Interviewer: The target is a nucleoside deaminase from Nocardia.

Target sequence: MTPVTPAQELLDVAYEEALHGLAEGGIPIGAALFDADGTLLGRGRNRRVQSGDPSVHAETDAFRAAGRRRDYRRTTMVTTLSPCWYCSGLIRQFGIGSLIVGESQTFSGGHDWLADHGVAVTVLQDRRCVDLMTQFIAEHPALWYEDIGVADELEA

Starting minibinder: DEKEEFVEREFRKFMRYVLVILKTFEERLKEAGGNPEARKEAFRSFMRTVRIMVRDLMRKLREQ

Predicted starting complex, target first:
Amino acid sequence: MTPVTPAQELLDVAYEEALHGLAEGGIPIGAALFDADGTLLGRGRNRRVQSGDPSVHAETDAFRAAGRRRDYRRTTMVTTLSPCWYCSGLIRQFGIGSLIVGESQTFSGGHDWLADHGVAVTVLQDRRCVDLMTQFIAEHPALWYEDIGVADELEA
Amino acid sequence: DEKEEFVEREFRKFMRYVLVILKTFEERLKEAGGNPEARKEAFRSFMRTVRIMVRDLMRKLREQ
């Protein structure tokens, strides 16, 4: 009897993407989209540094990798970090039914708003995800603040 | 036994992903060519990532 894929196993895929991004010199945030059966549809990572395109967040990268679909209602988006406002908008716009968040301690975006609008949200507060971002922010604060639009931290 | 199976599974996952990180490093060295600063940065990113992976593995094994 094979157990249902637990949220932690889904998060592991996103975490691998975060590590891959870190190894590339980028911001270590990962994401993945799964169907109702736990089948991986797409995976991605923040690629603003790697691609030079600040709109490529982990969620948008994973969503693009999943490709064109008619219905996302029974899909689950997994992210290592709480989604920002426009990624939260993407999740709601396309009716992604479930969101698993690795952590919301280093950044808290739109996951509560999504929960208020019918998305089944689980926040794991995974220690690996917290530690990864905490260390990155300490070592590369300017890159992080640029990605979240914090002008005061970008050095006035 | 369960402990040995856990350790083997976790180490196998670790090694699989070290190969991914190594391939990333090799690609960055190729892109860097002879540029010493780009090569140094590629090495720093590789070492930082592997160090985190080791830390994650050691924590899992201690918690078993």

Designer: Every structure and binding outcome here is a computed prediction, with no measurement behind it.

Interviewer: The first step makes M53K and D56Y in the binder. Is predicted binding up, down or flat?

Designer: Down, sharply. In the starting design, our baseline, M53 rests against target L19, while D56 hydrogen-bonds to target Y15 and lies against target R128. The variant cannot be placed reliably on the target. A charge beside leucine or a bulky ring replacing aspartate could each be responsible. Neither edit is kept.

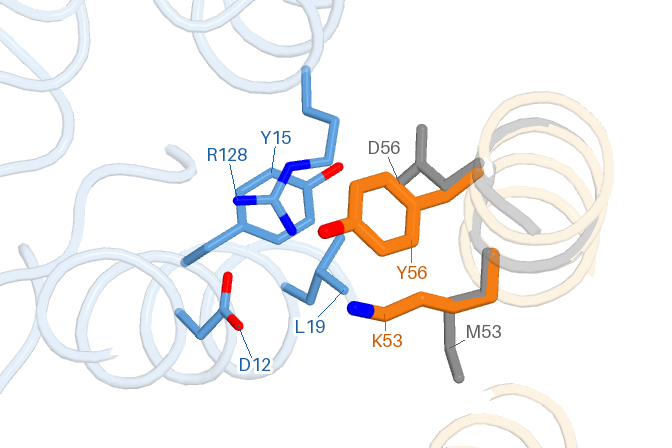
D56Y and M53K laid onto the earlier pose, with old side chains gray, new ones orange, and target D12, Y15, L19 and R128 blue. The close-ups each come from a single predicted structure, whose polar contacts are dashed; the text counts only contacts that most of the models share.

Interviewer: Would R48N with M53L be expected to raise or lower binding?

Designer: Lower it, most likely by a lot, so the baseline stays. Binder R48 touches target L22 and forms a salt bridge with E139, which the short, neutral asparagine hardly reaches. Leucine preserves the contact with target L19. Other contacts shift too, but the lost reach and charge at 48 are a plausible cause.

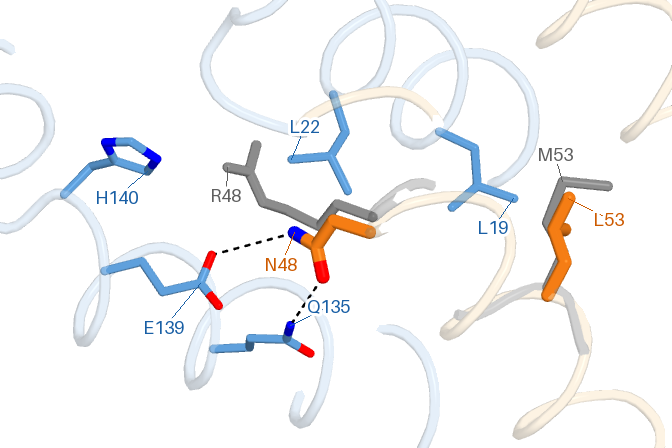
R48N and M53L with target L19, L22, Q135 and E139.

Interviewer: Is F25Y with S45N likely to harm binding?

Designer: No, it is likely neutral, and the pair is not adopted. Neither ring at binder position 25 has a lasting contact with the target, and asparagine at 45 sits against target A23 as serine does. Binder R28 loses its hydrogen bond to the backbone of that alanine, with no evident net cost.

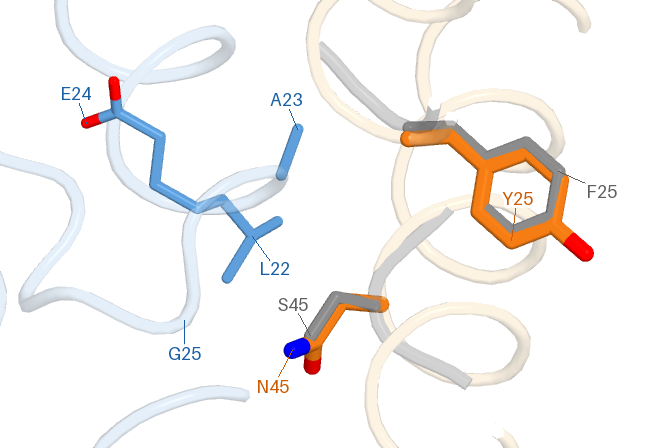
S45N and F25Y with target L22, A23, E24 and G25.

Interviewer: Up, down or flat after I21K and E63G?

Designer: Far down in the prediction, so both are dropped. Binder I21 covers target A23, whereas binder E63 only grazes target R127. No dependable bound arrangement emerges for the variant. I suspect the lysine, since an alanine methyl group offers nothing to a charge, though glycine could also weaken the end of the helix.

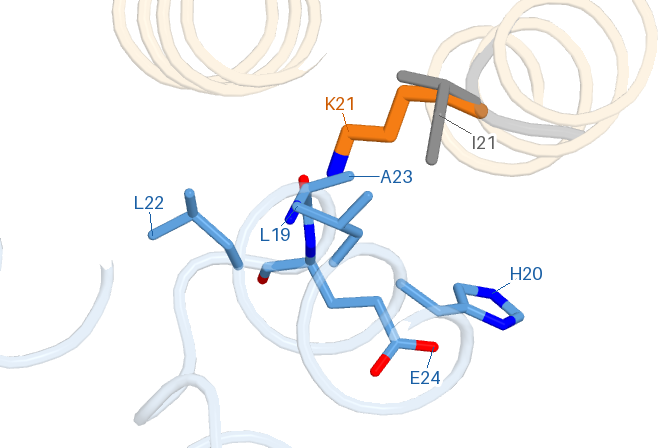
I21K laid onto the earlier pose, with target L19, H20, A23 and E24.

Interviewer: Relative to the baseline, should Y17N with R28H raise or lower binding?

Designer: Lower it, most likely, and the baseline stands. Binder Y17 and R28 hydrogen-bond to the target backbone at E16 and A23, respectively. Their replacements still touch target E16 and E24, but both bonds vanish, perhaps because the side chains are too short. Binder T24 also loses its snug fit against target H20.

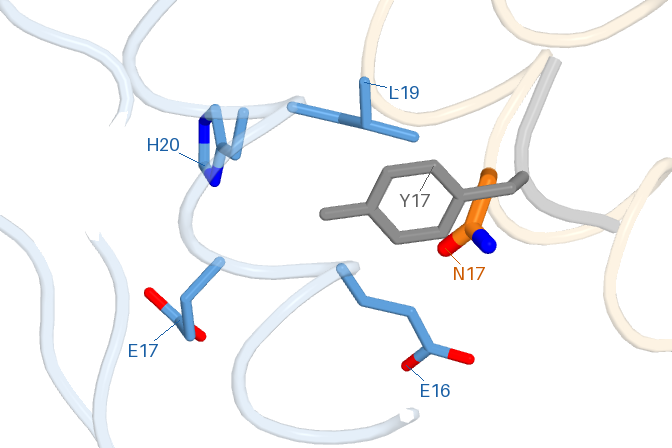
Y17N with target E16, E17, L19 and H20.

Interviewer: Is Y17R likely to be harmful?

Designer: No, likely beneficial, and it becomes the baseline. Arginine stays against target E16 and trades tyrosine's backbone hydrogen bond for a salt bridge with that glutamate. It also comes near the positive target R128, but the attraction apparently outweighs that repulsion.

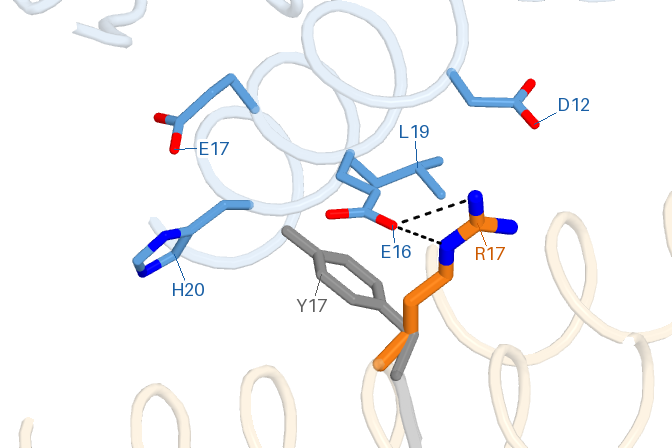
Y17R with target D12, E16, L19 and H20.

Interviewer: Where does predicted binding go with I52Q and D56F?

Designer: Steeply down, so neither carries forward. Binder I52 sits at the edge of a largely hydrophobic patch that includes target Y15, L19, L22 and L132. Glutamine would bring a polar group there, and phenylalanine cannot reproduce the hydrogen bond from binder D56 to target Y15. Both explanations are inferences, because the variant's placement is uncertain.

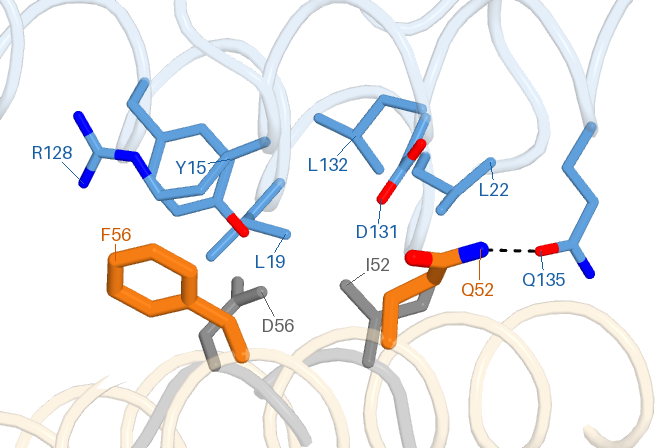
I52Q and D56F with target Y15, L19, L22, R128 and L132.

Interviewer: Would you expect S45N with R48K to raise or lower binding?

Designer: Raise it, most likely, and both join the baseline. Asparagine keeps the contact with target A23, and lysine, like arginine, lies along target L22 and pairs with E139. Elsewhere, binder R28 loses its hydrogen bond to target A23, and binder E63 its salt bridge to target R127. The contacts don't explain the gain.

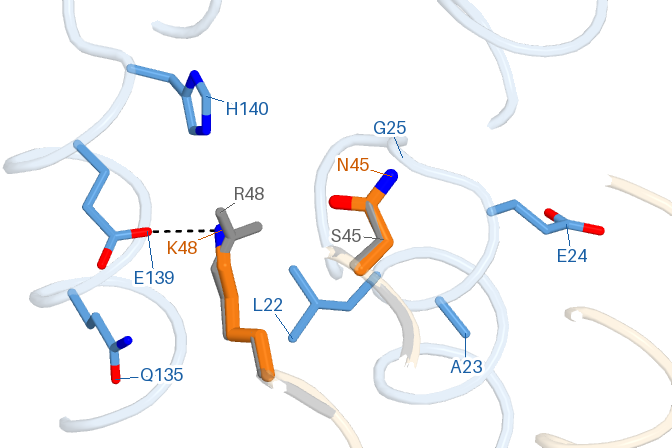
R48K and S45N with target L22, A23 and E139.

Interviewer: Are D56F and Q64L likely to hurt?

Designer: Yes, the predicted harm is large, and both are discarded. In the baseline, D56 engages target Y15 and R128, and the binder's terminal Q64 touches target M1. The variant has no trustworthy fit to inspect. An aromatic ring at 56 again accompanies a large drop, though the second edit prevents assigning the blame.

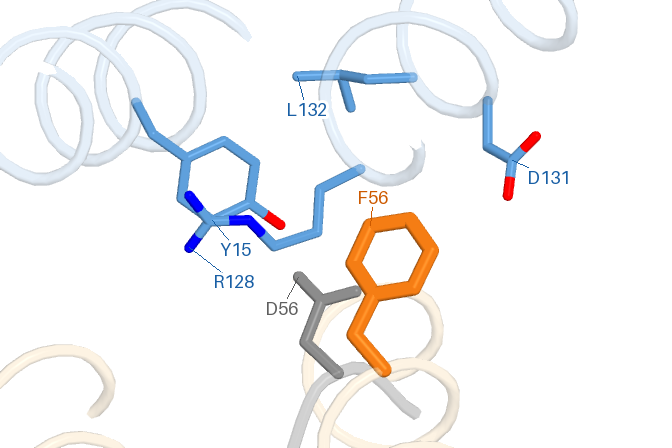
D56F with target Y15, R128, D131 and L132.

Interviewer: After N45I and D56Y, is binding up, down or flat?

Designer: Down heavily, as modelled, leaving the baseline unchanged. Isoleucine replaces a polar side chain beside target A23, and tyrosine replaces the small acid beside target Y15 and R128. The binder finds no convincing position, so its new contacts are unknown. Suspicion of a ring at 56 grows, since the drop recurs with different partner edits.

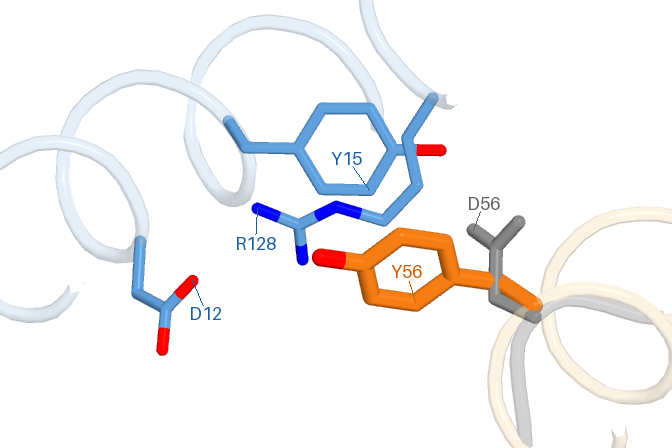
D56Y laid onto the earlier pose, with target D12, Y15 and R128.

Interviewer: Should R17F with R28M raise or lower binding?

Designer: Raise it, by the prediction, and this is the new baseline. Phenylalanine gives up the salt bridge with target E16 but lies against both E16 and L19, and removes a positive charge near target R128. Methionine settles against target E24, which arginine was only skimming. Binder K60 also gains a salt bridge to target D12. Better nonpolar contact may explain the gain, but neither edit can be credited alone.

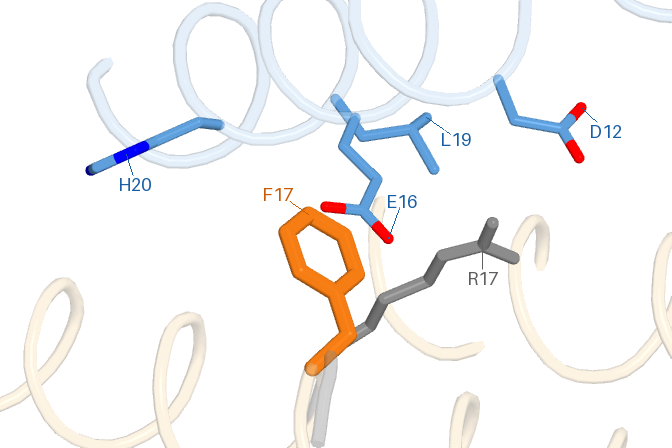
R17F with target D12, E16, L19 and H20.

Interviewer: Is R59K likely to damage binding?

Designer: No, it is likely neutral, and arginine stays. Binder R59 forms a salt bridge with target D131, whereas lysine finds no consistent partner. Meanwhile, binder I52 comes into closer contact with target L19. Either that compensates or the bridge contributes little, as is common for charge pairs exposed to water.

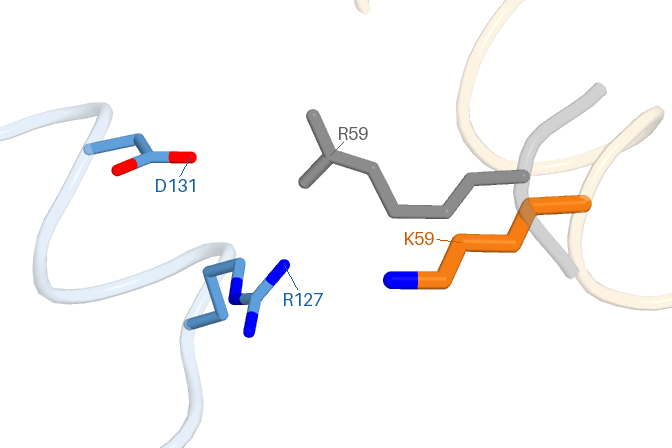
R59K with target R127 and D131.

Interviewer: Up, down or flat for T49A with I52V?

Designer: Down, in the prediction, so neither is kept. Binder T49 touches target L19 and A23 and hydrogen-bonds to the A23 backbone, while alanine merely touches A23. Valine at 52 does meet target L19 and L132, but binder K48 loses target L22 and binder K60 loses target D12. The missing threonine hydroxyl is a reasonable suspect, though this step doesn't isolate it.

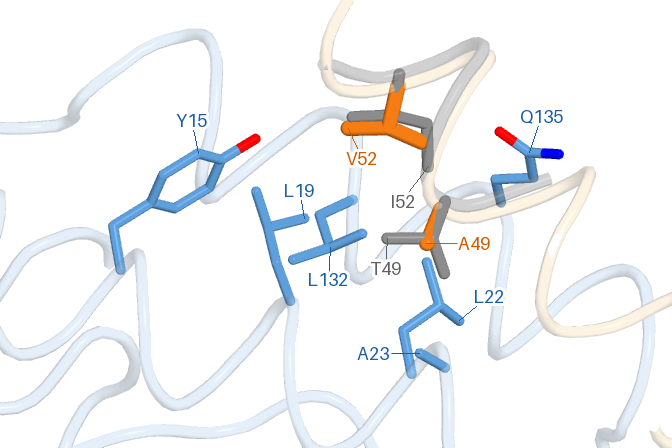
I52V and T49A with target L19, L22, A23 and L132.

Interviewer: Would F17M be expected to raise or lower binding?

Designer: Neither; it would likely leave binding about the same, so phenylalanine remains. Methionine covers target E16 and L19 as the ring does and also reaches H20, while the bridge from binder K60 to target D12 disappears. This suggests that a sizeable nonpolar side chain serves here without having to be aromatic.

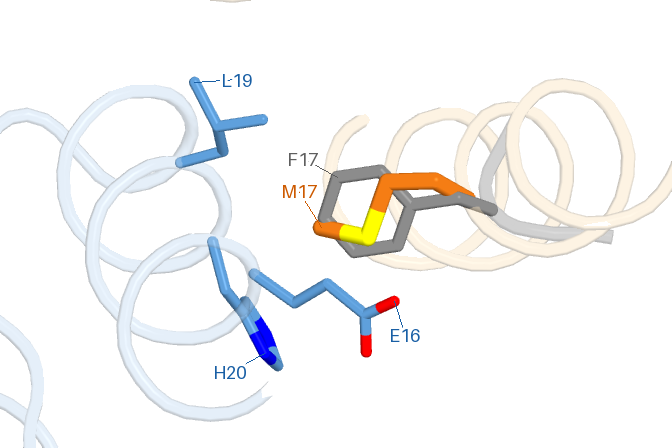
F17M with target E16, L19 and H20.

Interviewer: Is D56Q likely to be harmful?

Designer: Yes, likely harmful, and aspartate stays. Glutamine still lies against target R128 but loses both the hydrogen bond and the contact with target Y15. The bridge from binder K60 to target D12 goes too, although the previous step tolerates that. With position 56 changed alone, polarity seems insufficient: aspartate's short reach and negative charge probably suit this spot.

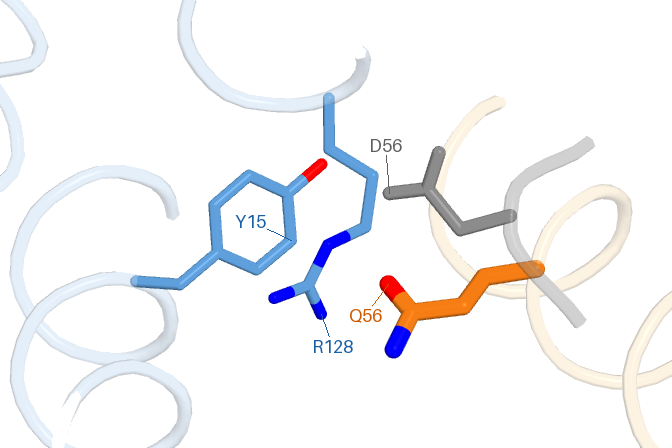
D56Q with target Y15 and R128.

Interviewer: Is binding up, down or flat after N45D?

Designer: Predicted to be far down, so asparagine is retained. Binder N45 rests on target A23, but with aspartate the binder adopts a different pose, where that residue forms a salt bridge with target R128 and sits near the negative target D12. Since the side chains are similar in size, charge is the likely cause. A new salt bridge can accompany a poorer overall fit.

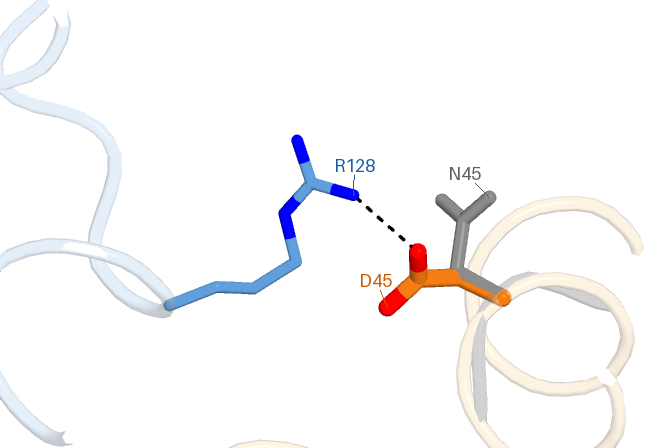
N45D with target R128, the old binder laid onto the new pose.

Interviewer: Would K48Y with D56Y raise or lower predicted binding?

Designer: Lower it greatly, so both are rejected. Tyrosine at 48 touches target L22, Q135 and E139 but cannot replace lysine's salt bridge. Tyrosine at 56 keeps target R128 and loses Y15. The rings seem to offer contact at the expense of specific polar pairings.

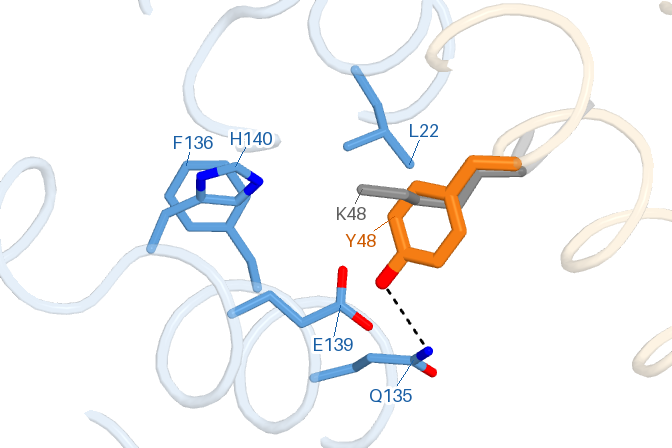
K48Y with target L22, Q135, F136 and E139.

Interviewer: Which design comes out best overall?

Designer: The one carrying Y17F, R28M, S45N and R48K relative to the start. It is predicted to bind far better than the starting design, with a confidently modelled interface.

Final sequence: DEKEEFVEREFRKFMRFVLVILKTFEEMLKEAGGNPEARKEAFRNFMKTVRIMVRDLMRKLREQ

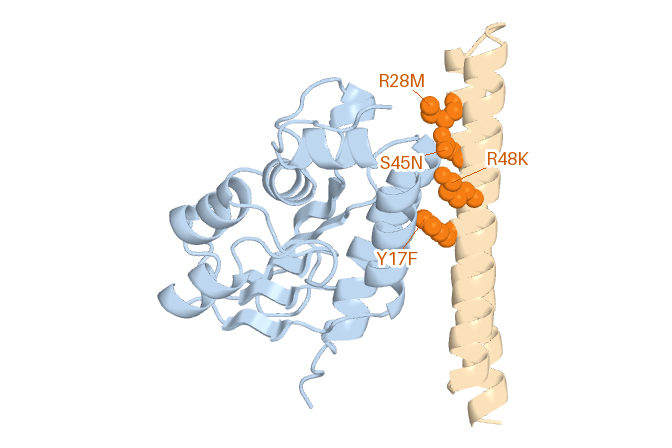
The whole final complex, with the target pale blue, the binder pale orange and side chains that differ from the start as orange spheres.

Interviewer: What does this target want from a binder?

Designer: On the binder's first helix, the predictions favor a mostly nonpolar face: phenylalanine or methionine at 17 over target E16 and L19, isoleucine at 21 against target A23, and methionine at 28 against target E24. Binder V20 and T24 meet target H20, though neither is varied.

On the second helix, they favor well-placed polar groups. The clearest is aspartate at 56, beside target Y15 and R128. Paired edits also support threonine at 49 for the target A23 backbone, and a long positive side chain at 48 spanning target L22 and E139. Position 45 suits a small, neutral polar residue, while the salt bridges from binder R59 and K60 look more dispensable.

The predictions argue against glutamine or an aromatic ring at 56, and against aspartate at 45. Less certainly, because these edits come only in pairs, they disfavor lysine at 21 or 53, asparagine at 17, alanine at 49 and removing the charge at 48.